Nanobody edits against a BON domain protein

The site on this BON domain-containing protein from Hyphomicrobiales poses a mixed chemical problem. Hydrophobic side chains lie among charged ones, beside a strand whose backbone offers hydrogen bonds. A binder must cover the greasy parts without leaving polar groups buried and unpaired.

Target sequence: MIDDMRPRQDILNELEYKPTIDAANIGVIIEDGIVTLMGHVLSYAEKHAAEPVVQRIKGVRAIAEDIEVRLPEHRKTADDEIASPS

Starting nanobody: QVQLQESGGGLVQAGGSLRLSCAASGSTSGIFEMGWYRQAPGKEREFVAGITYDGSTSYADSVKGRFTISRDNAKNTVYLQMNSLKPEDTAVYYCAVSKVDRIGRSVPRESEINYWGQGTQVTVSS

The predicted pose of the binder on its target:
């Protein structure tokens, strides 16, 4: 829908200016008010922070969160066990 | 689910011009970026030009100043005006469509392209 242009810009602005999230590698698709968040971040904290930021934006009706966590190589063994299996 | 129909390819002498078109149909809701990639024989596919729904454009360095991308959002159609063609521009040109938007991108990531055209041959003879 053409109406998705305003929420799309608002979503990108909110993610860009949120200091707790490095959003450079987060991709956004919006179709009929349904937002898909994809791409990757470097921590589970950032992954969990992204959806609440987007959820409060006017025009967002639902969120599908599919962001991958790509841990820095030196931290892989410590953080992999926190990820929800399946 | 998105169908892409390309046209405008062909044979042209160096210094000539061609205009490529690509019309998107089907499930076109959420299309954000449309653009063109090309692949010459024995080479990897490379980005040529892209244009976002709001009109922001990007170009590969090799085509800046010679190629112009534009789009008609009402028709979901992207155009590539190719002027001052060189033999090095010979390639199969692919229409590309993405529904993905990202902060600060200047060139679409090829992995984010959701739909590709079948390709149209452009041949520039000297």
């Amino acid at each position: 829908m053409i109406d998705d242009m305003r929420p799309r810009q608002d979503i990108l602005n909110e993610l860009e200016y949120k200091p707790t999230i490095d959003a450079a590698n987060i991709g956004v698709i919006i179709e009929d008010g349904i937002v898909t968040l994809m791409g990757h971040v470097l921590s589970y904290a950032e992954k969990h922070a992204a959806e609440p930021v987007v959820q409060r934006i006017k025009g967002v009706r639902a969120i599908a969160e599919d962001i991958e966590v790509r841990l820095p190589e030196h931290r892989k063994t410590a953080d992999d066990e926190i990820a929800s299996p399946s | 689910q998105v169908q892409l129909q390309e046209s405008g390819g062909g044979l042209v002498q160096a210094g000539g011009s061609l205009r490529l078109s690509c019309a998107a149909s089907g499930s076109t809701s959420g299309i954000f970026e449309m653009g063109w990639y090309r692949q010459a024989p024995g080479k990897e596919r490379e980005f040529v030009a892209g244009i976002t729904y709001d009109g922001s454009t990007s170009y590969a360095d090799s085509v800046k100043g010679r190629f112009t991308i534009s789009r008609d959002n009402a028709k979901n159609t992207v155009y590539l005006q190719m002027n001052s063609l060189k033999p090095e521009d010979t390639a199969v040109y692919y229409c590309a469509v993405s529904k993905v938007d990202r902060i600060g991108r200047s060139v679409p990531r090829e992995s984010e392209i959701n739909y590709w055209g079948q390709g149209t041959q452009v041949t520039v003879s000297s």

All structures and binding effects here are computed predictions, and none has been measured. Residues are numbered sequentially along each chain, without an antibody numbering scheme. Every edit is to the binder, in its loops CDR1, CDR2 and CDR3. Each mutant is made from and compared with the template, the best design so far.

Q: A mutant changes phenylalanine 32 to tyrosine in CDR1, and tyrosine 53 to arginine and aspartate 54 to glutamate in CDR2. Phe32 rests on the target's Arg8, Tyr53 rests on its Met5, and Asp54 grazes that methionine. True or false: predicted binding weakens.

A: True. No reliable pose emerges. Arg53 may be repelled by the target's Arg8, but the edits cannot be judged separately.

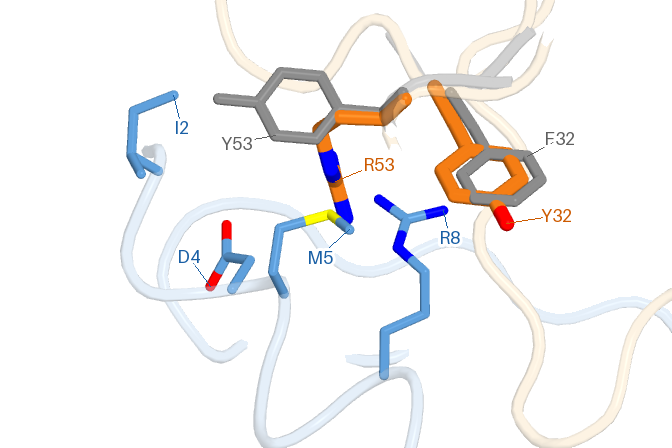
Tyrosine 53 to arginine and phenylalanine 32 to tyrosine, overlaid on the template's pose near target Met5 and Arg8, with old side chains gray, new ones orange and target residues blue. These views use one predicted model apiece and draw its polar contacts as dashes; the discussion ignores those that don't recur across predictions.

Q: What is the likely effect of glycine 30 to aspartate with tyrosine 53 to phenylalanine? Gly30, in CDR1, brushes the target's Arg8, Ile30 and Glu31, while Tyr53 lies against its Met5.

A: Likely a loss in binding, with the pose uncertain. Asp30 could bring unwelcome charge near the target's Glu31, though the lost hydroxyl at 53 may also matter.

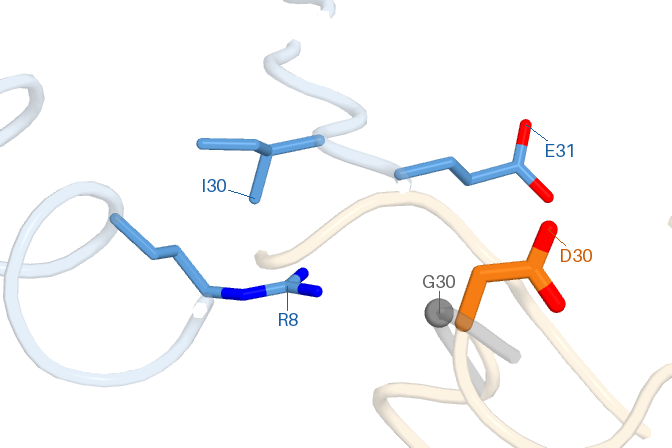
Glycine 30 to aspartate, overlaid on the template's pose near target Arg8, Ile30 and Glu31.

Q: Arg109, in CDR3, hydrogen-bonds to the target's Asn25. Is arginine 109 to proline predicted to be better, worse or a tie?

A: Worse, and the binder cannot be placed with confidence. Proline cannot donate that hydrogen bond and may also bend the loop.

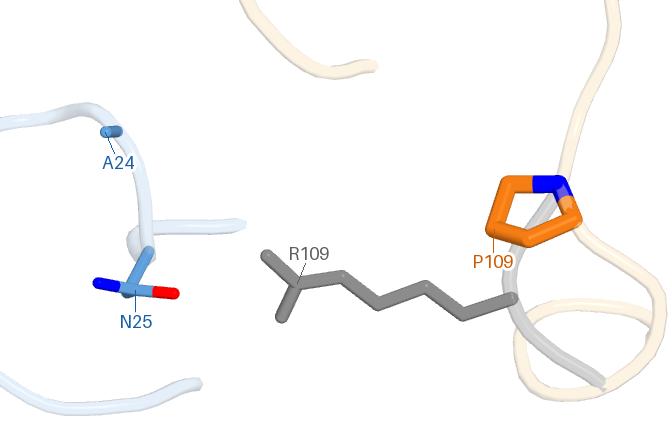
Arginine 109 to proline, with target Ala24 and Asn25.

Q: Asp101, in CDR3, touches the target's Arg8 and Leu12 and pairs backbone to backbone with its Val28. Is aspartate 101 to proline bad news for predicted binding?

A: Yes, it suffers, and no dependable pose remains. Proline lacks a backbone NH and restricts the chain, which probably spoils the pairing with the target's strand.

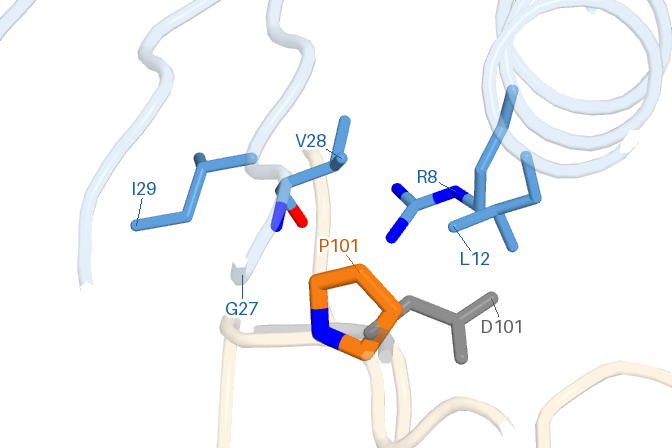
Aspartate 101 to proline, overlaid on the template's pose near target Arg8, Leu12 and Val28.

Q: Evaluate the expected effect on affinity of aspartate 54 to asparagine, valine 100 to phenylalanine and glutamate 112 to aspartate. Asp54 skims the target's Met5. In CDR3, Val100 nestles against the target's Gly27, Ile29 and Met38, while Glu112 makes no lasting contact.

A: Predicted affinity decreases, and the pose is unresolved. A phenyl ring may be too large for the valine's place, although this mutant does not isolate it.

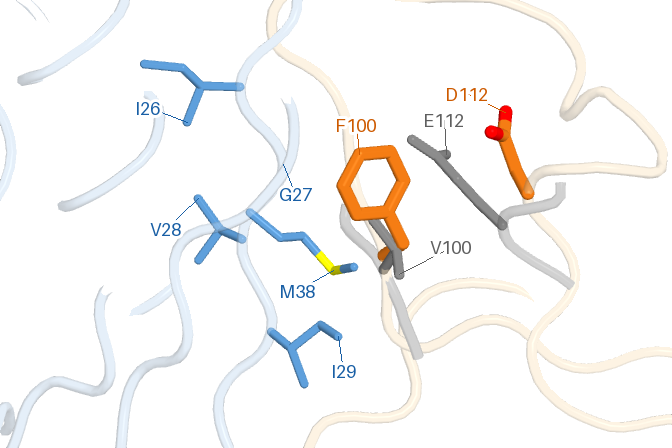
Valine 100 to phenylalanine and glutamate 112 to aspartate, with target Gly27, Ile29 and Met38.

Q: Consider tyrosine 53 to aspartate, aspartate 54 to methionine and isoleucine 103 to proline. Tyr53 and, faintly, Asp54 touch the target's Met5. Ile103, in CDR3, covers the target's Leu12, Leu15, Glu16 and Ala23. True or false: predicted binding weakens.

A: False; it strengthens, and this mutant becomes the template. Asp53 keeps the Met5 contact and forms a salt bridge with the target's Arg8, as Asp101 now does too. Met54 grazes the target's Arg8 and Gln9, and Pro103 holds the isoleucine's patch except for Leu15. Charge pairing and a stiffer CDR3 are both plausible causes.

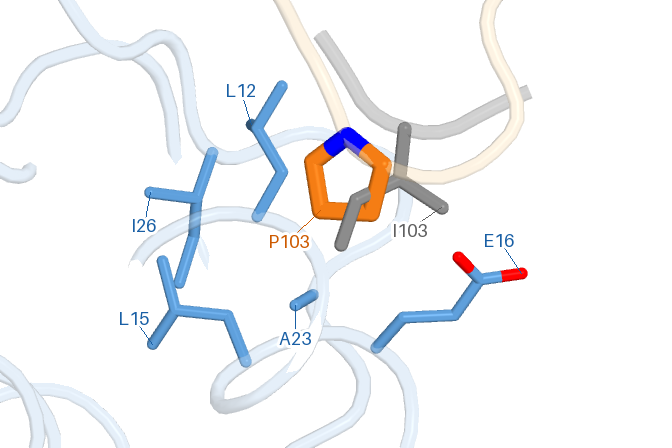
Isoleucine 103 to proline, with target Leu12, Leu15, Glu16 and Ala23.

Q: What is the likely effect of glycine 30 to valine with arginine 109 to lysine? Gly30 lightly meets the target's Ile30 and Glu31, and Arg109 bonds to its Asn25.

A: Likely a large loss in binding, with no trustworthy pose. Valine may crowd CDR1, or lysine, despite keeping the charge, may miss arginine's hydrogen-bonding geometry.

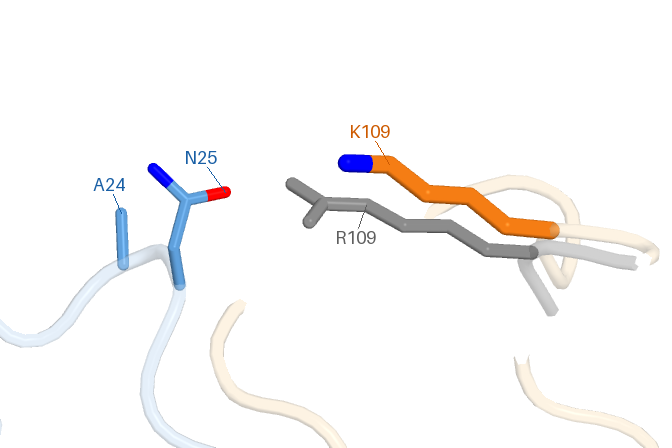
Arginine 109 to lysine, overlaid on the template's pose near target Ala24 and Asn25.

Q: A mutant combines phenylalanine 32 to tyrosine, aspartate 101 to glutamine and proline 103 to tyrosine. On the target, Phe32 touches Arg8; Asp101 salt-bridges Arg8, touches Leu12 and pairs with Val28; and Pro103 covers Leu12, Glu16 and Ala23. Is the prediction better, worse or a tie?

A: Worse. Tyr32 stays on Arg8. Gln101 trades the salt bridge for hydrogen bonds to the target's Arg8 and Gln9, and the binder's Gly30 backbone also bonds to Arg8. Tyr103 loses Ala23, perhaps fitting the patch poorly, but no single edit can be blamed.

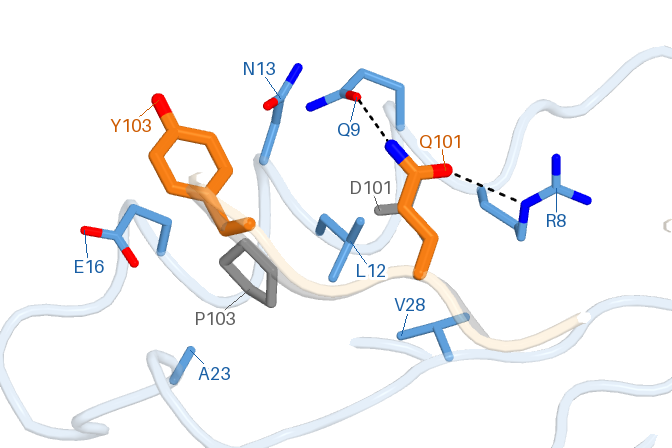
Aspartate 101 to glutamine and proline 103 to tyrosine, with target Arg8, Gln9, Leu12 and Glu16.

Q: Phe32 leans on the target's Arg8, while Lys99, in CDR3, lies along its Ile29 and salt-bridges its Glu31. Is phenylalanine 32 to alanine with lysine 99 to leucine bad news for predicted binding?

A: Yes, it suffers badly, and the pose is in doubt. Removing an aromatic ring and a complementary charge together probably costs support on both helix and strand.

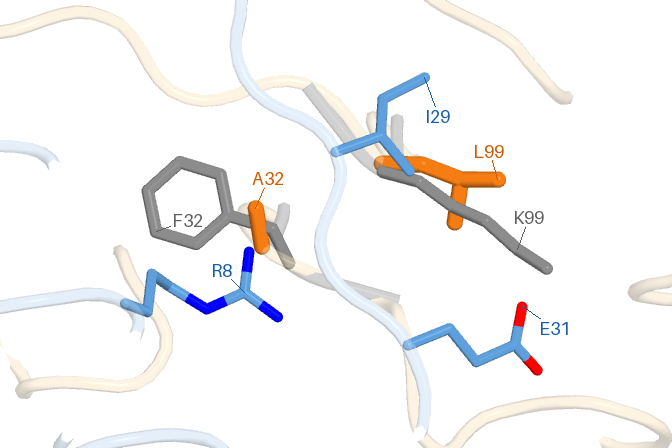
Lysine 99 to leucine and phenylalanine 32 to alanine, with target Arg8, Ile29 and Glu31.

Q: Evaluate the expected effect on affinity of phenylalanine 32 to proline alone, at the position that touches the target's Arg8.

A: Predicted affinity decreases, with no convincing pose. Proline gives up a flat face suited to arginine and may also distort CDR1.

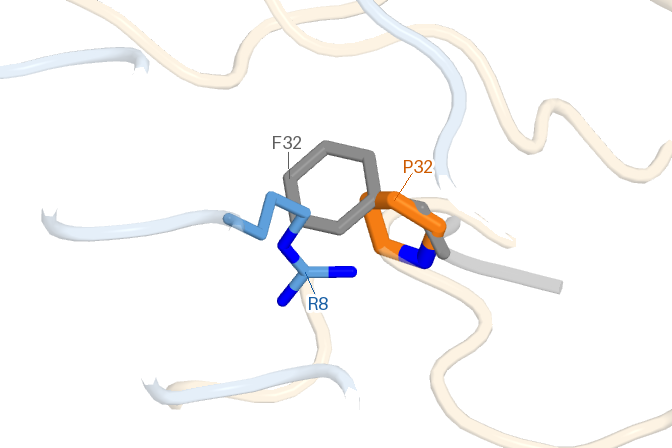
Phenylalanine 32 to proline, with target Arg8.

Q: Take lysine 99 to methionine, aspartate 101 to valine and arginine 109 to glutamine. The old residues form salt bridges with the target's Glu31 and Arg8 and a hydrogen bond with its Asn25, respectively. True or false: predicted binding weakens.

A: True, and by a wide margin; the binder finds no settled placement. Losing several polar links at once may be too costly, but their individual worth is not revealed.

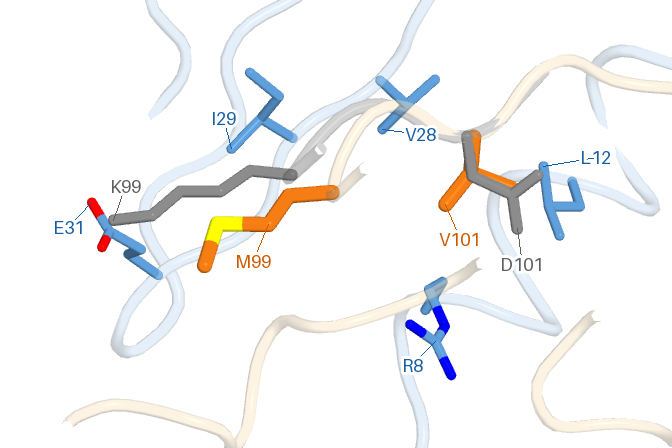
Aspartate 101 to valine and lysine 99 to methionine, with target Arg8, Leu12, Ile29 and Glu31.

Q: What is the likely effect of aspartate 101 to alanine? Asp101 salt-bridges the target's Arg8, touches its Leu12 and pairs with its Val28 backbone.

A: Likely a gain in binding, and the edit joins the template. Ala101 keeps the backbone bond and lies against Arg8 and Leu12, while the binder's Gly30 backbone bonds to Arg8. With Asp53 already pairing that arginine, a small nonpolar group may suit this spot better than a carboxylate that must shed water.

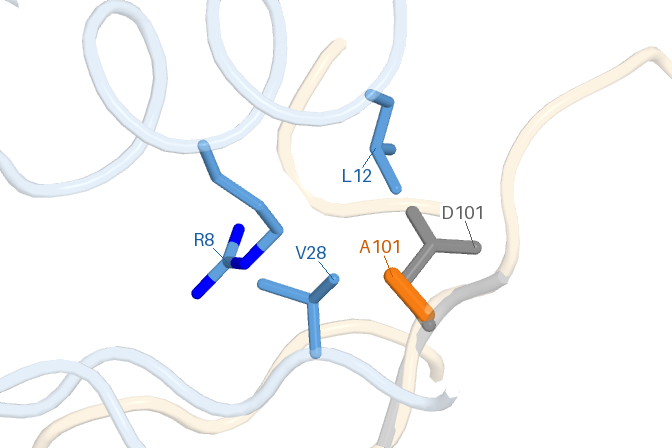
Aspartate 101 to alanine, with target Arg8, Leu12 and Val28.

Q: Gly30 bonds through its backbone to the target's Arg8. Is glycine 30 to serine predicted to be better, worse or a tie?

A: A tie, so the template stands. Ser30 touches the target's Glu31 in place of the Arg8 bond, apparently an even exchange.

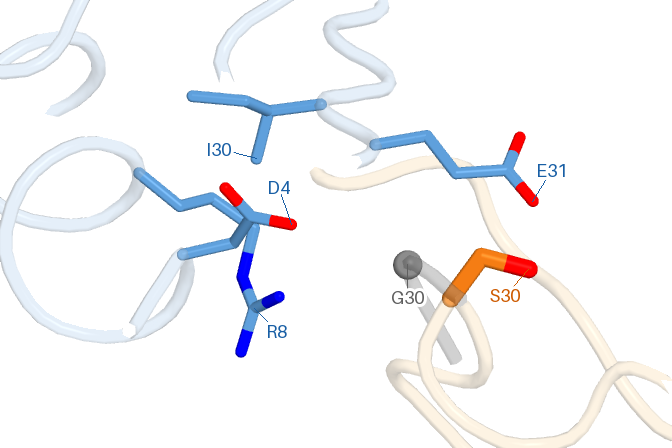
Glycine 30 to serine, with target Arg8, Ile30 and Glu31.

Q: Ser29, in CDR1, hydrogen-bonds to the side chain and backbone of the target's Asp32, while Ile113, in CDR3, has no regular target contact. Is serine 29 to threonine with isoleucine 113 to valine bad news for predicted binding?

A: No, it rises, and both edits are carried forward. Thr29 gives up the Asp32 bonds and rests on the target's Glu31, while Val113 makes no lasting contact. The contacts do not clearly explain the gain, and either edit could be responsible.

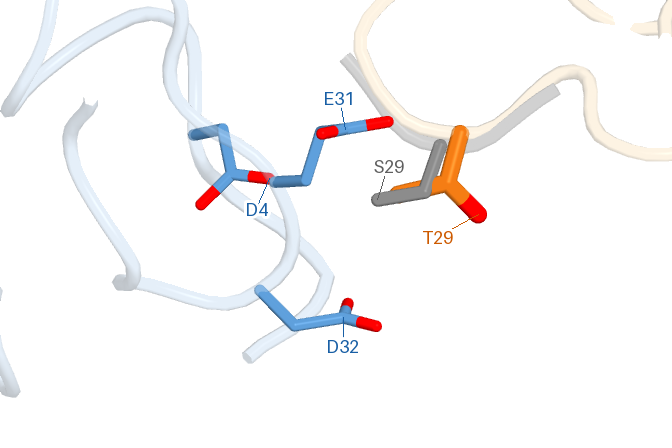
Serine 29 to threonine, with target Glu31 and Asp32.

Q: Evaluate the expected effect on affinity of asparagine 114 to phenylalanine, at a CDR3 position with no persistent target contact.

A: There is no discernible effect on predicted affinity, and the edit is not kept. Phe114 reaches the target's Ile29, but may add little where the binder's Lys99 and Val100 already provide cover.

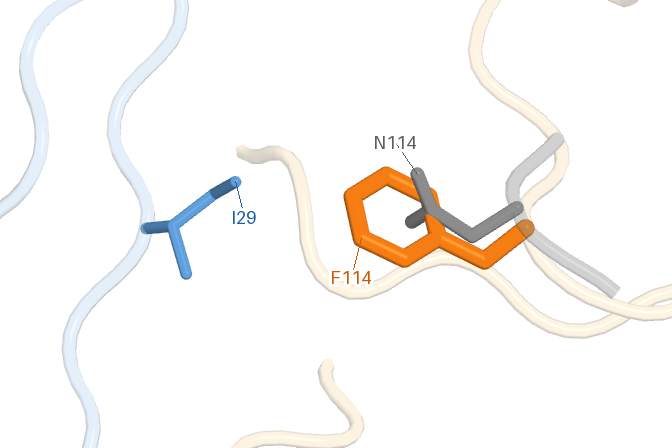
Asparagine 114 to phenylalanine, with target Ile29.

Q: A mutant pairs glycine 30 to aspartate with proline 103 to glutamine. Gly30 skims the target's Arg8, Ile30 and Glu31, and Pro103 now covers its Leu12, Leu15, Glu16 and Ala23. True or false: predicted binding weakens.

A: True, and greatly. Asp30 makes only glancing contacts. Gln103 hydrogen-bonds to the target's Asn13 and Glu16 but leaves Leu15 and Ala23. The binder's Arg102 gains contact with the target's Ile26 and Gly27, while Thr29 loses Glu31 and Asp53 loses Met5. The new bonds seem not to repay the lost packing, though either edit may be the cause.

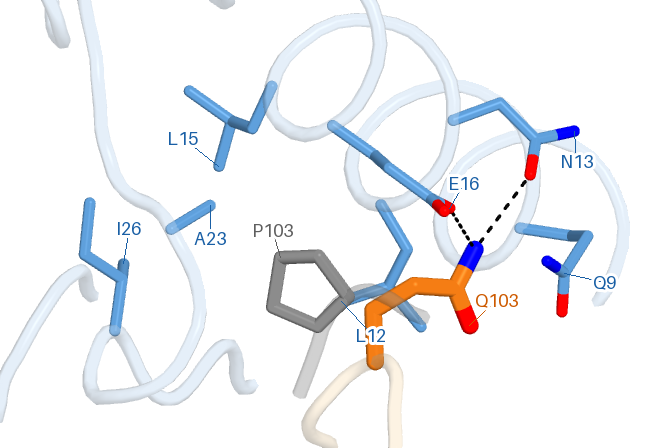
Proline 103 to glutamine, with target Leu12, Asn13, Leu15, Glu16 and Ala23.

Q: What is the likely effect of glycine 104 to alanine? This CDR3 glycine only brushes the target's Glu16.

A: Likely a large loss in binding. Ala104 makes no stable contact. The binder's Arg102 reaches the target's Asn25, but Pro103 slips off Leu15 and Thr29 off Glu31. The loop may need a backbone shape that glycine adopts more easily.

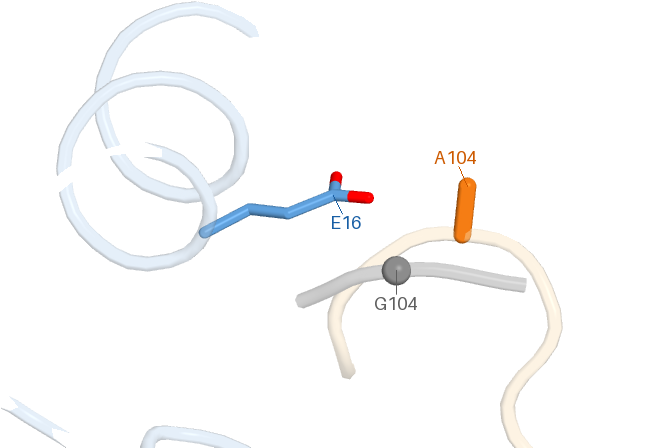
Glycine 104 to alanine, with target Glu16.

Q: Phe32 sits on the target's Arg8, and Arg102, in CDR3, grazes its Leu12, Ala24, Ile26 and Gly27. Is phenylalanine 32 to tyrosine with arginine 102 to histidine predicted to be better, worse or a tie?

A: Worse. Tyr32 retains Arg8, and His102 bonds to the target's Ile26 backbone and touches Gly27, so the contacts do not explain the loss. Every mutant carrying Tyr32 has fared worse, but always alongside other edits.

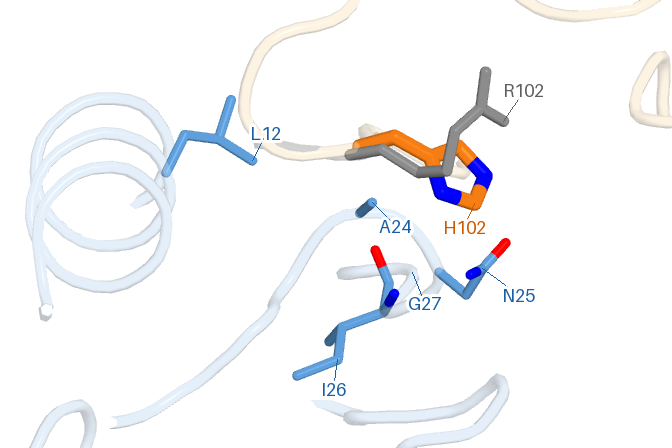
Arginine 102 to histidine, with target Leu12, Ile26 and Gly27.

Q: Glu112 has no sustained contact with the target. Is glutamate 112 to aspartate, on its own, bad news for predicted binding?

A: No, it rises, and this mutant becomes the template. Asp112 also makes no steady contact, but the binder's Arg102 now bonds to the target's Asn25 backbone and touches Gly27, and Arg109 adds a bond to its Ala24 backbone. The shorter side chain may act indirectly by repositioning CDR3. Its earlier appearance beside Phe100 and Asn54 shows that a losing combination can contain an edit that helps in another setting.

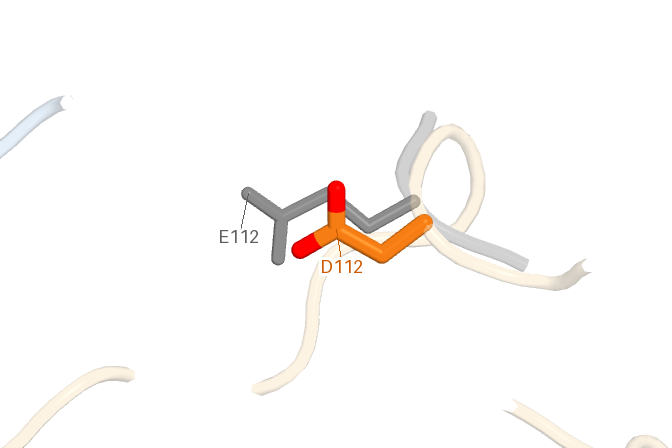
Glutamate 112 to aspartate, with no target residue near enough to draw.

This last template is the best design overall, predicted to bind far better than the start and with a confident interface. It carries Thr29, Asp53, Met54, Ala101, Pro103, Asp112 and Val113.

Final sequence: QVQLQESGGGLVQAGGSLRLSCAASGSTTGIFEMGWYRQAPGKEREFVAGITDMGSTSYADSVKGRFTISRDNAKNTVYLQMNSLKPEDTAVYYCAVSKVARPGRSVPRESDVNYWGQGTQVTVSS

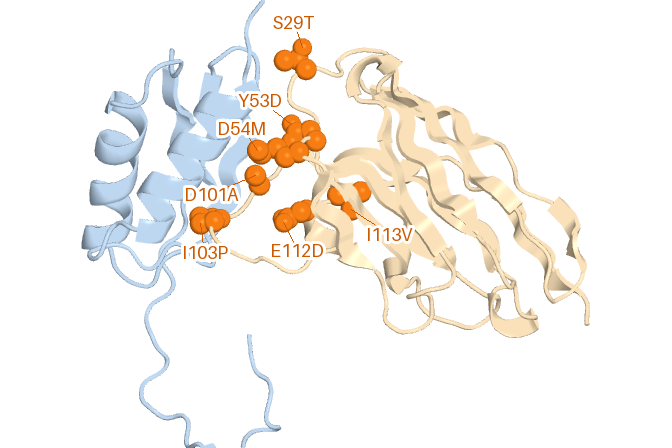
The whole final complex, with the target pale blue, the binder pale orange and side chains that differ from the start as orange spheres.

The predictions favor a CDR3 that follows the target's strand. Binder Lys99 offers a positive charge to target Glu31, Val100 fits compactly against Gly27, Ile29 and Met38, and a small, nonpolar Ala101 keeps its backbone paired with Val28. Pro103 covers the target's hydrophobic patch at Leu12, Leu15 and Ala23, while binder Arg102 and Arg109 supply hydrogen bonds around target Ala24 and Asn25. On the other side, the target's Arg8 takes an aromatic Phe32 and an acidic Asp53, its Met5 meets Asp53 and Met54, and its Glu31 meets Thr29. Several of these preferences rest only on combined edits.

The predictions also favor glycine at binder position 104, aspartate at 112, and glycine or serine at 30. They argue against proline at 32, 101 or 109 and, less directly, against bulk at 100, larger polar groups at 103 and removing the charge at 99. An added contact is not enough to raise predicted affinity, and residues that scarcely meet the target can still matter, probably by shaping the loop that does.